# Designing a minibinder for a Treponema PIN domain-containing protein

The target is a PIN domain-containing protein from Treponema.

Target sequence: MNGNILDTNIIIHILKGDSIVAGEAKKAGLIYIPVIVLGELMFGAEKSNLKQSNKEKYLRFCLSYPLLDVTRDVAQKYGKLKNILQTNGDILPENDIWISAIAITNEMTIITKDKHFERIPDLRIIKL

Starting binder sequence: QIDEEFAELIEYIRENFPDADEDVREFAADLAERLQEIKNADASPELKRRYLEQVRQVLEELREEQERERRQ

Predicted structure:
Amino acid sequence: MNGNILDTNIIIHILKGDSIVAGEAKKAGLIYIPVIVLGELMFGAEKSNLKQSNKEKYLRFCLSYPLLDVTRDVAQKYGKLKNILQTNGDILPENDIWISAIAITNEMTIITKDKHFERIPDLRIIKL
Amino acid sequence: QIDEEFAELIEYIRENFPDADEDVREFAADLAERLQEIKNADASPELKRRYLEQVRQVLEELREEQERERRQ
């Protein structure tokens, strides 16, 4: 499968009008959104001064693309990844481990600005 | 068949939002573009069906929102 996953910060950059980031995402190919990323955006909207406007904007962006769920296979991948990271002494945010498990299970590339994803074995990354 | 379901949703979008506000028309156009891309993608039938169900729910919510605005 030739899909690409956007992390949360990439989506924020696109929605703020960063045409370079938007162009790089379009160039990569098909876009998919992990449900965890939508959850982070919904939390960001709840914290903001424009809650309803930001919720609508984030939902419309994300729901135009296929959402990727946390499945049984994703959960099994998460367990393996978390054990590897702990054994190596690598500390990543929990959501990044879940997003990576979704990406690996679906054989997709993560588009991100975050170096943390480089610590995850076998993860394909387009770092912006 | 799954290809027919994609075509039906694309046509539904074309027929049901031409009088909507610009932002709704732009969102509907984005949905139609994504539907075409996923229809042609080498993705599993299960992923395609989940996406179709997702889009149907989005369109229902969008239509309900337009109904509420008309009542105001």
């Amino acid at each position: 499968m030739n899909g690409n996953i956007l992390d949360t910060n990439i989506i924020i950059h696109i929605l703020k009008g960063d045409s370079i980031v938007a162009g790089e995402a379009k160039k990569a190919g098909l876009i998919y959104i992990p449900v965890i990323v939508l959850g982070e955006l919904m939390f960001g909207a709840e914290k903001s001064n424009l809650k309803q406007s930001n919720k609508e904007k984030y939902l419309r962006f994300c729901l135009s693309y296929p959402l990727l769920d946390v499945t049984r296979d994703v959960a099994q991948k998460y367990g393996k990844l978390k054990n590897i990271l702990q054994t190596n002494g690598d500390i990543l945010p929990e959501n990044d481990i879940w997003i990576s498990a979704i990406a690996i299970t679906n054989e997709m590339t993560i588009i991100t600005k975050d170096k943390h994803f480089e610590r995850i074995p076998d993860l394909r990354i387009i770092k912006l | 068949q799954i290809d027919e379901e994609f075509a039906e949703l694309i046509e539904y979008i074309r027929e049901n939002f031409p009088d909507a506000d610009e932002d709704v028309r732009e969102f509907a156009a984005d949905l139609a573009e994504r539907l075409q891309e996923i229809k042609n993608a080498d993705a599993s039938p299960e992923l395609k069906r989940r996406y179709l169900e997702q889009v149907r729910q989005v369109l229902e919510e969008l239509r309900e929102e337009q109904e509420r605005e008309r009542r105001q």

Every structure and binding outcome described here is computed, and none has been measured.

1. Can you tell me whether Tyr51→Arg with Gln54→Phe, both in the binder's third helix, improves or worsens predicted binding? It worsens it greatly. In the starting design, Tyr51 lies against the target's Ser64, Tyr65 and Pro66 and hydrogen-bonds to the Ser64 backbone, while Gln54 hydrogen-bonds to the backbone of the target's Leu63, Tyr65 and Leu67. The variant cannot be placed reliably on the target, so its contacts are unknown. Phenylalanine has no polar group for those backbone bonds, and arginine trades a flat ring for a flexible, charged chain, so either could be responsible. The starting design remains the current lead.

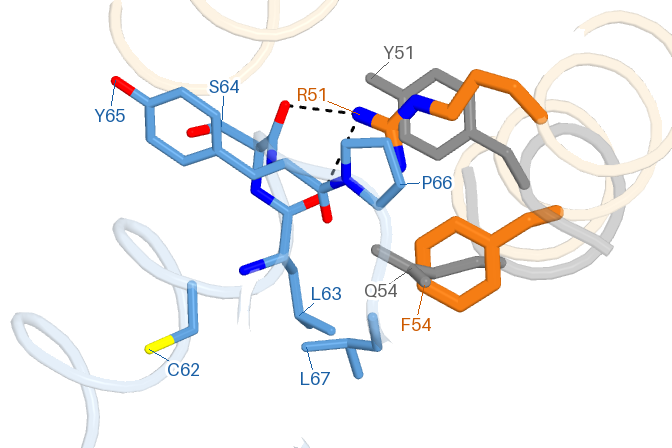
Tyr51→Arg and Gln54→Phe beside the target's Cys62 to Leu67, with old side chains in gray, new ones in orange and target residues in blue. Only one of the repeated predictions is pictured each time, with dashes for its possible hydrogen bonds; the discussion ignores those that don't recur across predictions.

2. Say we engineer Glu37→Gln into the second helix and Leu47→Trp into the third. Is the prediction a gain, a loss or no real change? A large loss. Gln37 settles against the target's Leu30, which the glutamate only grazed. Trp47 keeps the leucine's contact with the target's Tyr32 but exchanges Met1 for Pro66. Farther away, the binder's Asp23 loses its salt bridge to the target's Arg60. The bulky indole may shift how the binder sits, though the partner mutation prevents a firm verdict.

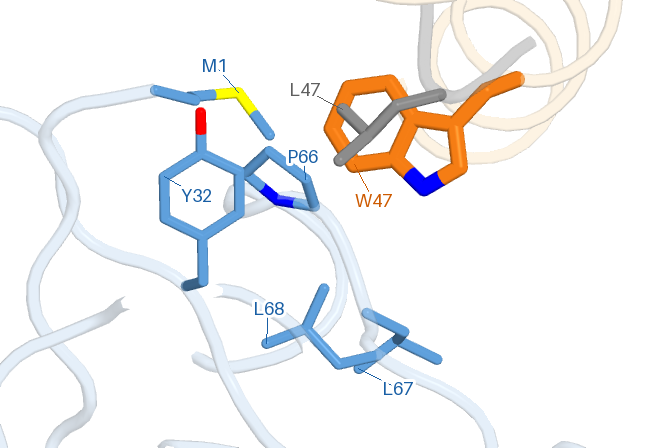
Leu47→Trp near the target's Met1, Tyr32, Pro66 and Leu68.

3. Does the variant with Arg34→Met, Glu37→Tyr and Glu65→Leu retain less predicted affinity than the current lead? Yes, far less. In the second helix, Met34 still touches the target's Tyr65 but gives up arginine's contact with Ser64, and Tyr37 leans on the target's Leu30. In the third helix, Leu65 cannot replace the salt bridge from the binder's Glu65 to the target's Arg60. Removing that glutamate also ends a likely repulsion from the target's Glu56, but the relief does not appear to repay the losses.

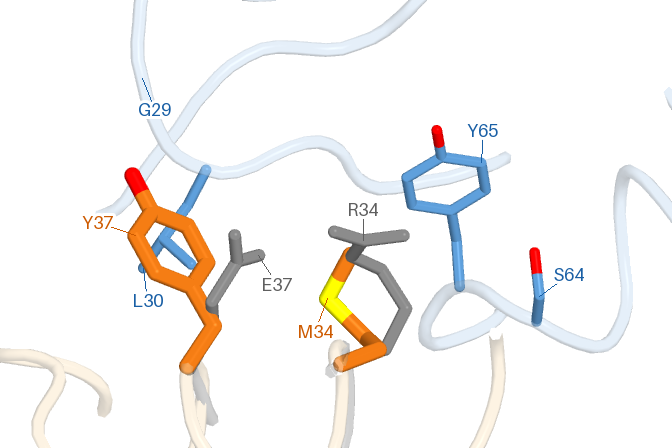
Arg34→Met and Glu37→Tyr near the target's Gly29, Leu30, Ser64 and Tyr65.

4. True or false: Phe27→Arg in the second helix, with Leu62→His in the third, strengthens predicted binding. False; binding is expected to weaken. The binder's Phe27 rests against the target's Arg60, a natural partner for an aromatic ring. Arg27 still reaches that residue but brings one positive charge close to another, which plausibly costs something. His62 also loses the faint contact that leucine had with the same target arginine.

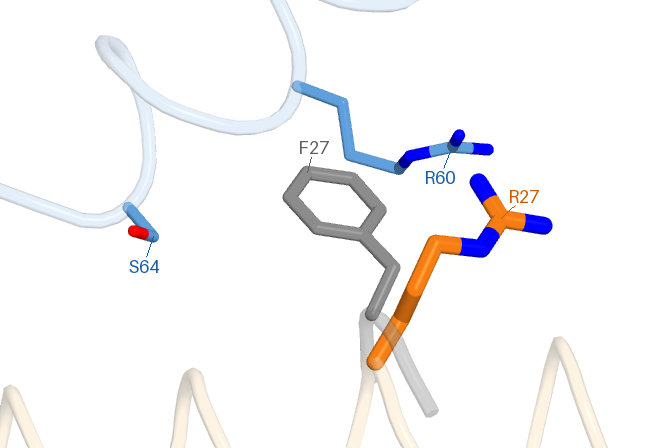
Phe27→Arg beside the target's Arg60 and Ser64.

5. Do Arg34→Gln, Leu47→Ser and Arg50→Gln undermine what the current lead already does well? Yes, the prediction is for weaker binding. Gln34 preserves the contacts with the target's Ser64 and Tyr65, and the binder's residue 50, in the third helix, has no lasting partner before or after. The clearest local change is at Ser47, which loses the target's Met1 and only brushes Tyr32, so serine may be too small to cover this patch. The salt bridge from the binder's Asp23 to the target's Arg60 also disappears.

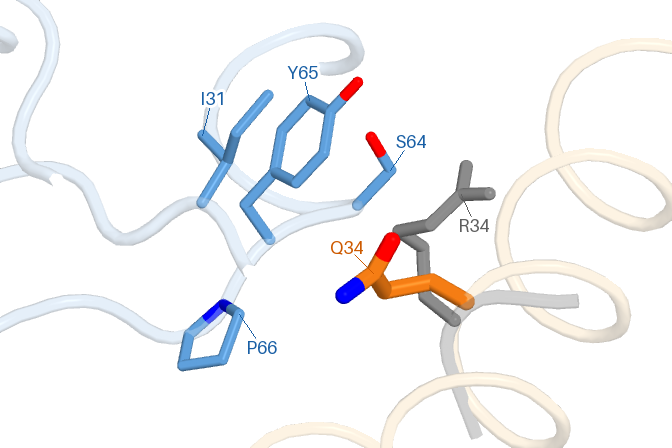
Arg34→Gln near the target's Ile31, Ser64, Tyr65 and Pro66.

6. Can you tell me whether Leu47→Glu with Glu65→His improves or worsens the modelled binding? It worsens it. Glu47 stays against the target's Met1 but leaves Tyr32, whose ring probably suits a leucine better than a carboxylate. His65 makes only a glancing contact with the target's Arg60, where glutamate formed a salt bridge. Each mutation removes a useful-looking interaction, and their costs cannot be separated.

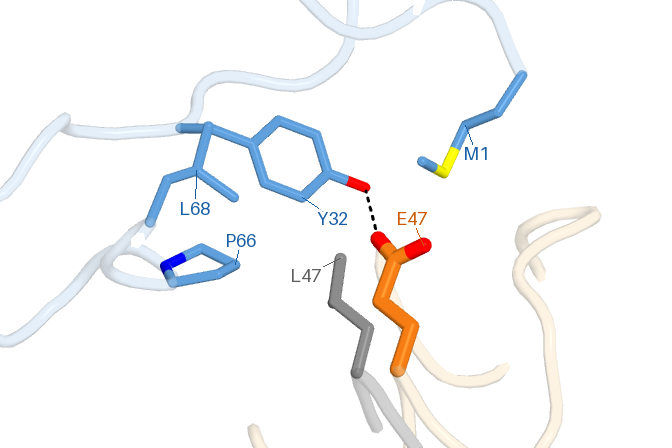
Leu47→Glu near the target's Met1, Tyr32, Pro66 and Leu68.

7. Say we build Phe27→Gln and Gln54→Met into the binder. Should we expect a gain, a loss or no real change? A large predicted loss. Gln27 still lies against the target's Arg60, and Met54 still touches the target's Leu63 and Leu67, yet the hydrogen bonds to the backbone of Leu63, Tyr65 and Leu67 are gone. A glutamine amide can both donate and accept hydrogen bonds, whereas methionine offers little more than a similar size. That is a likely cause, although losing the ring at binder position 27 may add to it.

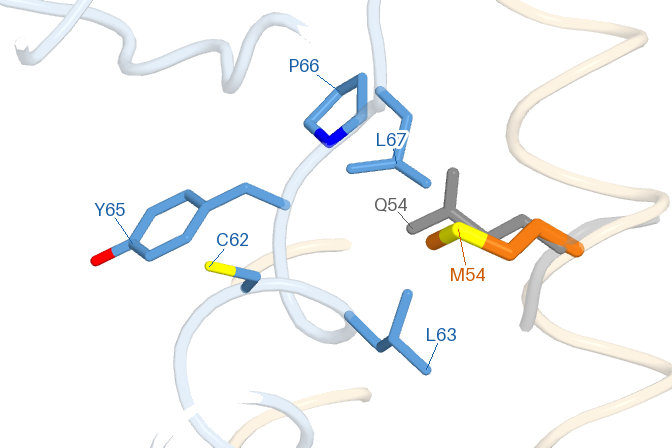
Gln54→Met beside the target's Cys62, Leu63, Tyr65, Pro66 and Leu67.

8. Does the variant with Ser44→Trp, in the loop before the third helix, and Leu47→His retain less predicted affinity than the current lead? No, it holds more. Ser44 hardly reached the target's Met1, whereas Trp44 spreads across the target's Asn2, Asn106 and Glu107. His47 keeps the contact with the target's Tyr32 and adds a hydrogen bond to Asn106, as its compact, polar ring is well suited to do. The binder's Arg34 also gains hydrogen bonds to the target's Tyr65 and the Ser64 backbone. Together the mutations extend the interface onto a new patch, which probably explains the gain. This design becomes the current lead.

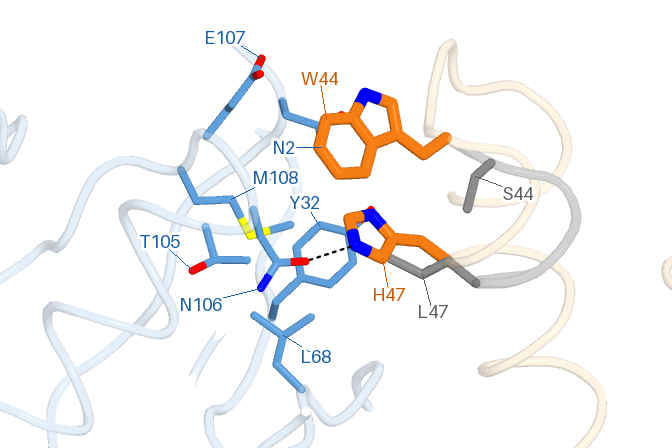
Leu47→His and Ser44→Trp near the target's Asn2, Tyr32, Asn106 and Glu107.

9. True or false: Arg34→Asn, Ile38→Leu and Tyr51→Phe together strengthen predicted binding. True, it improves. The shorter Asn34 keeps the hydrogen bond to the target's Ser64 backbone but drops the one to Tyr65. Leu38, in the second helix, stays on the target's Leu30 and lets go of Pro66. Phe51 gives up tyrosine's hydrogen bond but now lies against the target's Ser64 as well as Tyr65 and Pro66. Elsewhere, the binder's Leu31 regains contact with that serine, and its Glu33 forms a salt bridge with the target's Lys26. A closer fit may outweigh the lost hydrogen bonds, though no single mutation can claim the credit. All three are carried forward in the current lead.

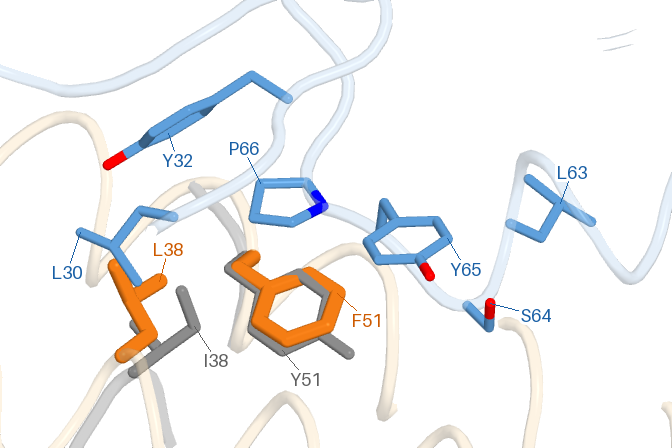
Tyr51→Phe and Ile38→Leu near the target's Leu30, Tyr32, Ser64, Tyr65 and Pro66.

10. Do Asp30→Tyr, in the second helix, and Phe51→Trp undermine the current lead's predicted binding? Yes, severely. Where aspartate only skimmed the target's Ser64, Tyr30 contacts Ser64 and Tyr65 and hydrogen-bonds to the latter. Trp51 touches the same target residues as phenylalanine did. However, the binder's Gln54 loses its bond to the target's Leu67 backbone, and its Phe27 parts from the target's Leu63. The larger rings may crowd this stretch and disturb their neighbours, so a new contact need not mean a better design.

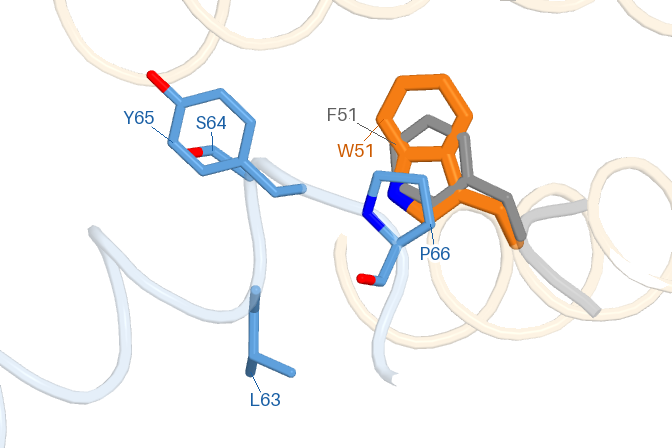
Phe51→Trp against the target's Leu63, Ser64, Tyr65 and Pro66.

11. Can you tell me whether Phe27→Trp, Leu31→Asp and Glu33→Tyr, all in the second helix, improve or worsen the computed binding? They worsen it sharply, and no trustworthy arrangement of the complex emerges. In the current lead, Phe27 covers the target's Arg60, Leu63 and Ser64, Leu31 also meets Ser64, and Glu33 pairs with the target's Lys26. The mutations enlarge the ring, put a charge in place of a hydrophobic contact and remove the acid of a salt bridge. Any of these could be the cause.

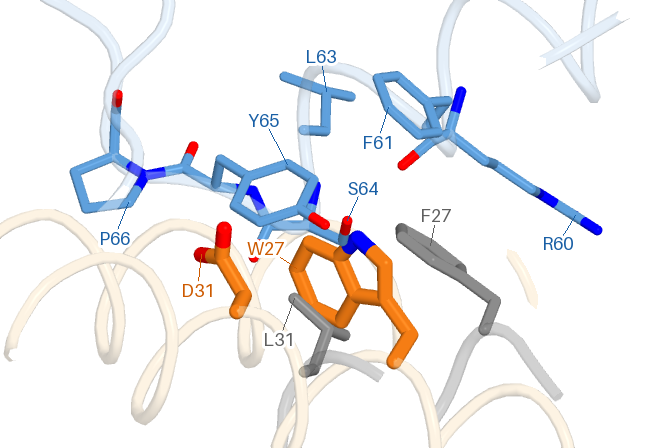
Phe27→Trp and Leu31→Asp, with the variant laid onto the earlier design's pose, near the target's Arg60, Leu63 and Ser64.

12. Say we introduce Phe51→Met and Leu62→Asp. Does the model give a gain, a loss or no real change? A large loss. Met51 reaches the same target residues, Ser64, Tyr65 and Pro66, though a flexible chain may cover them less well than a ring. Asp62 loses leucine's light touch on the target's Arg60, and the binder's Glu65 no longer forms its salt bridge there. Aspartate is also a poor helix former, so it may unsettle this end of the third helix.

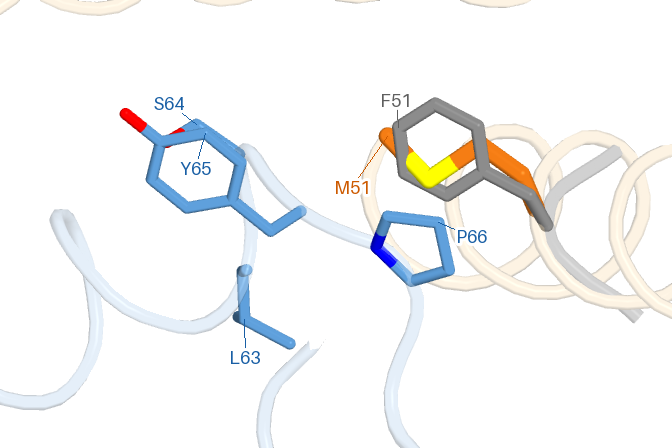
Phe51→Met against the target's Leu63, Ser64, Tyr65 and Pro66.

13. Does the variant with Asp30→Asn and Phe51→Leu retain less predicted affinity than the current lead? Yes, it retains less. Asn30 loses aspartate's marginal contact with the target's Ser64. Leu51 keeps the target's Tyr65 and Pro66 but falls short of Ser64, and the binder's Phe27 slips off the target's Leu63 and Ser64. Thinner coverage of this stretch seems to matter more than the salt bridge gained between the binder's Asp23 and the target's Arg60.

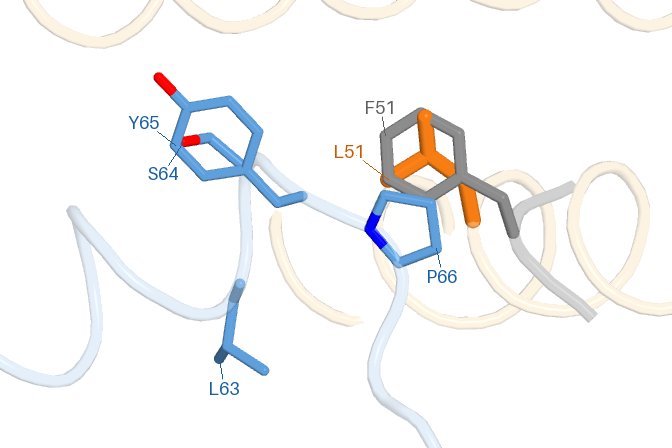
Phe51→Leu beside the target's Leu63, Ser64, Tyr65 and Pro66.

14. True or false: Phe51→Tyr with Leu62→Tyr strengthens the modelled binding. False; it gets weaker. Tyr51 restores the hydrogen bond to the target's Ser64 backbone and keeps the ring's other contacts. Tyr62 finds no stable partner on the target, and the target's Arg60 pairs with the binder's Asp23 in place of its Glu65. The contacts at binder position 51 do not explain the decline, which could just as well come from replacing Leu62.

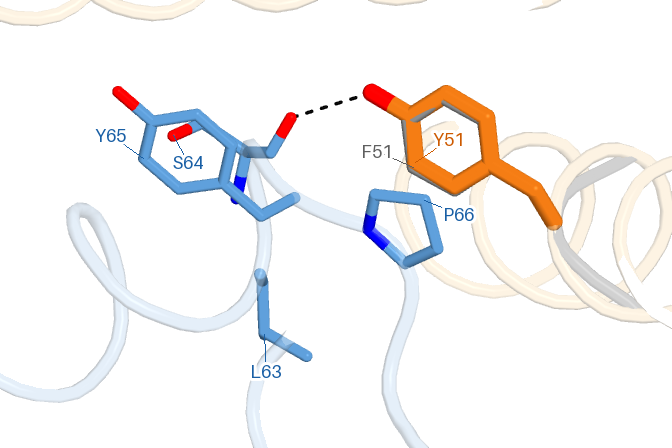
Phe51→Tyr against the target's Leu63, Ser64, Tyr65 and Pro66.

15. Do Glu5→Met, Leu31→Met and Trp44→Ser undermine what the current lead does well? Yes, binding is predicted to weaken. The binder's residue 5, in the first helix, has no persistent target contact in either form, and Met31 touches the target's Ser64 as leucine did. Ser44, however, loses the tryptophan's hydrogen bond to the target's Asn2 and its contacts with Asn2, Asn106 and Glu107. That makes the missing indole the likeliest cause, even though it is not tested alone.

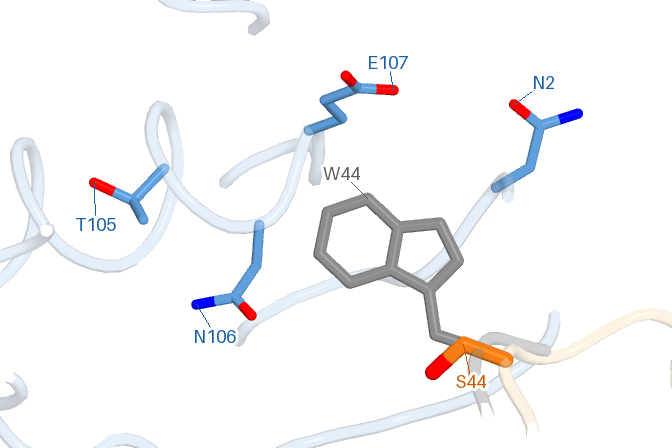
Trp44→Ser near the target's Asn2, Thr105, Asn106 and Glu107.

16. Can you tell me whether Asn34→Tyr, Glu37→Val and Gln54→Leu improve or worsen predicted binding? They worsen it greatly, leaving no dependable model of the complex. In the current lead, Asn34 bonds to the target's Ser64 backbone, Gln54 bonds to the backbone on either side of it, and Glu37 is only just within reach of the target's Leu30. Replacing both amides probably removes the bonds that position the binder, though the contribution of Val37 is unknown.

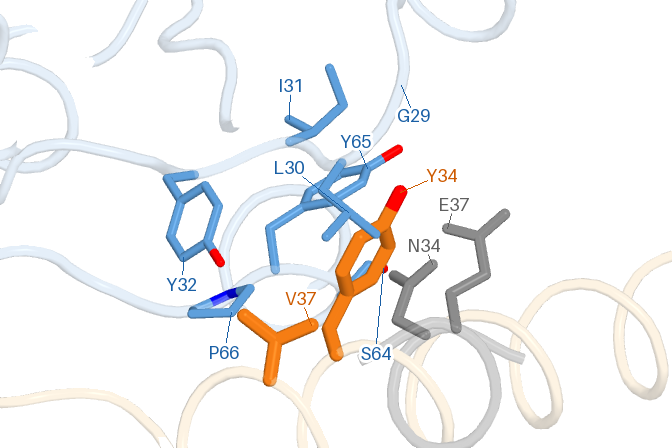
Asn34→Tyr and Glu37→Val near the target's Leu30, Ser64, Tyr65 and Pro66.

The best design overall is design 9, which is predicted to bind far better than the start and has a confidently modelled interface. It carries Arg34→Asn, Ile38→Leu, Ser44→Trp, Leu47→His and Tyr51→Phe.

Final binder sequence: QIDEEFAELIEYIRENFPDADEDVREFAADLAENLQELKNADAWPEHKRRFLEQVRQVLEELREEQERERRQ

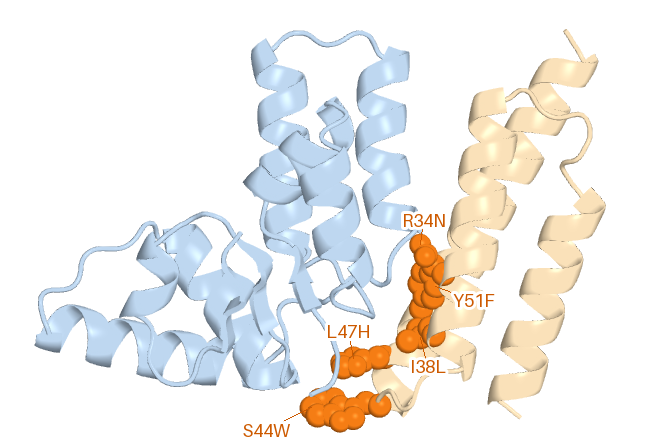
The whole final complex, with the target in pale blue, the binder in pale orange and the side chains that differ from the start as orange spheres.

The predictions favor a binder that holds the target's Leu63 to Leu67 stretch with both amides and hydrophobic side chains. The binder's Gln54 and Asn34 supply hydrogen bonds to its backbone, while Phe27, Leu31, Phe51 and Val58 cover its surface. Beside this core, the predictions favor a large aromatic at binder position 44 for the target's Asn2, Asn106 and Glu107, and a small polar ring at 47 for the target's Tyr32 and Asn106. The binder's Leu38 and Ala41 give the target's Leu30 nonpolar company. Around the edge, the binder's Glu33, Arg50 and Glu65 pair with the target's Lys26, Asp69 and Arg60, respectively.

The predictions disfavor replacing the binder's Gln54 with a hydrophobic residue, placing a positive charge against the target's Arg60, and crowding the target's Ser64 and Tyr65 with larger rings. Every design that replaces the binder's Phe27, Leu62 or Glu65 also fares worse. Because the mutations always come in groups, these preferences are inferences, and they are best supported where repeated outcomes and the contacts agree.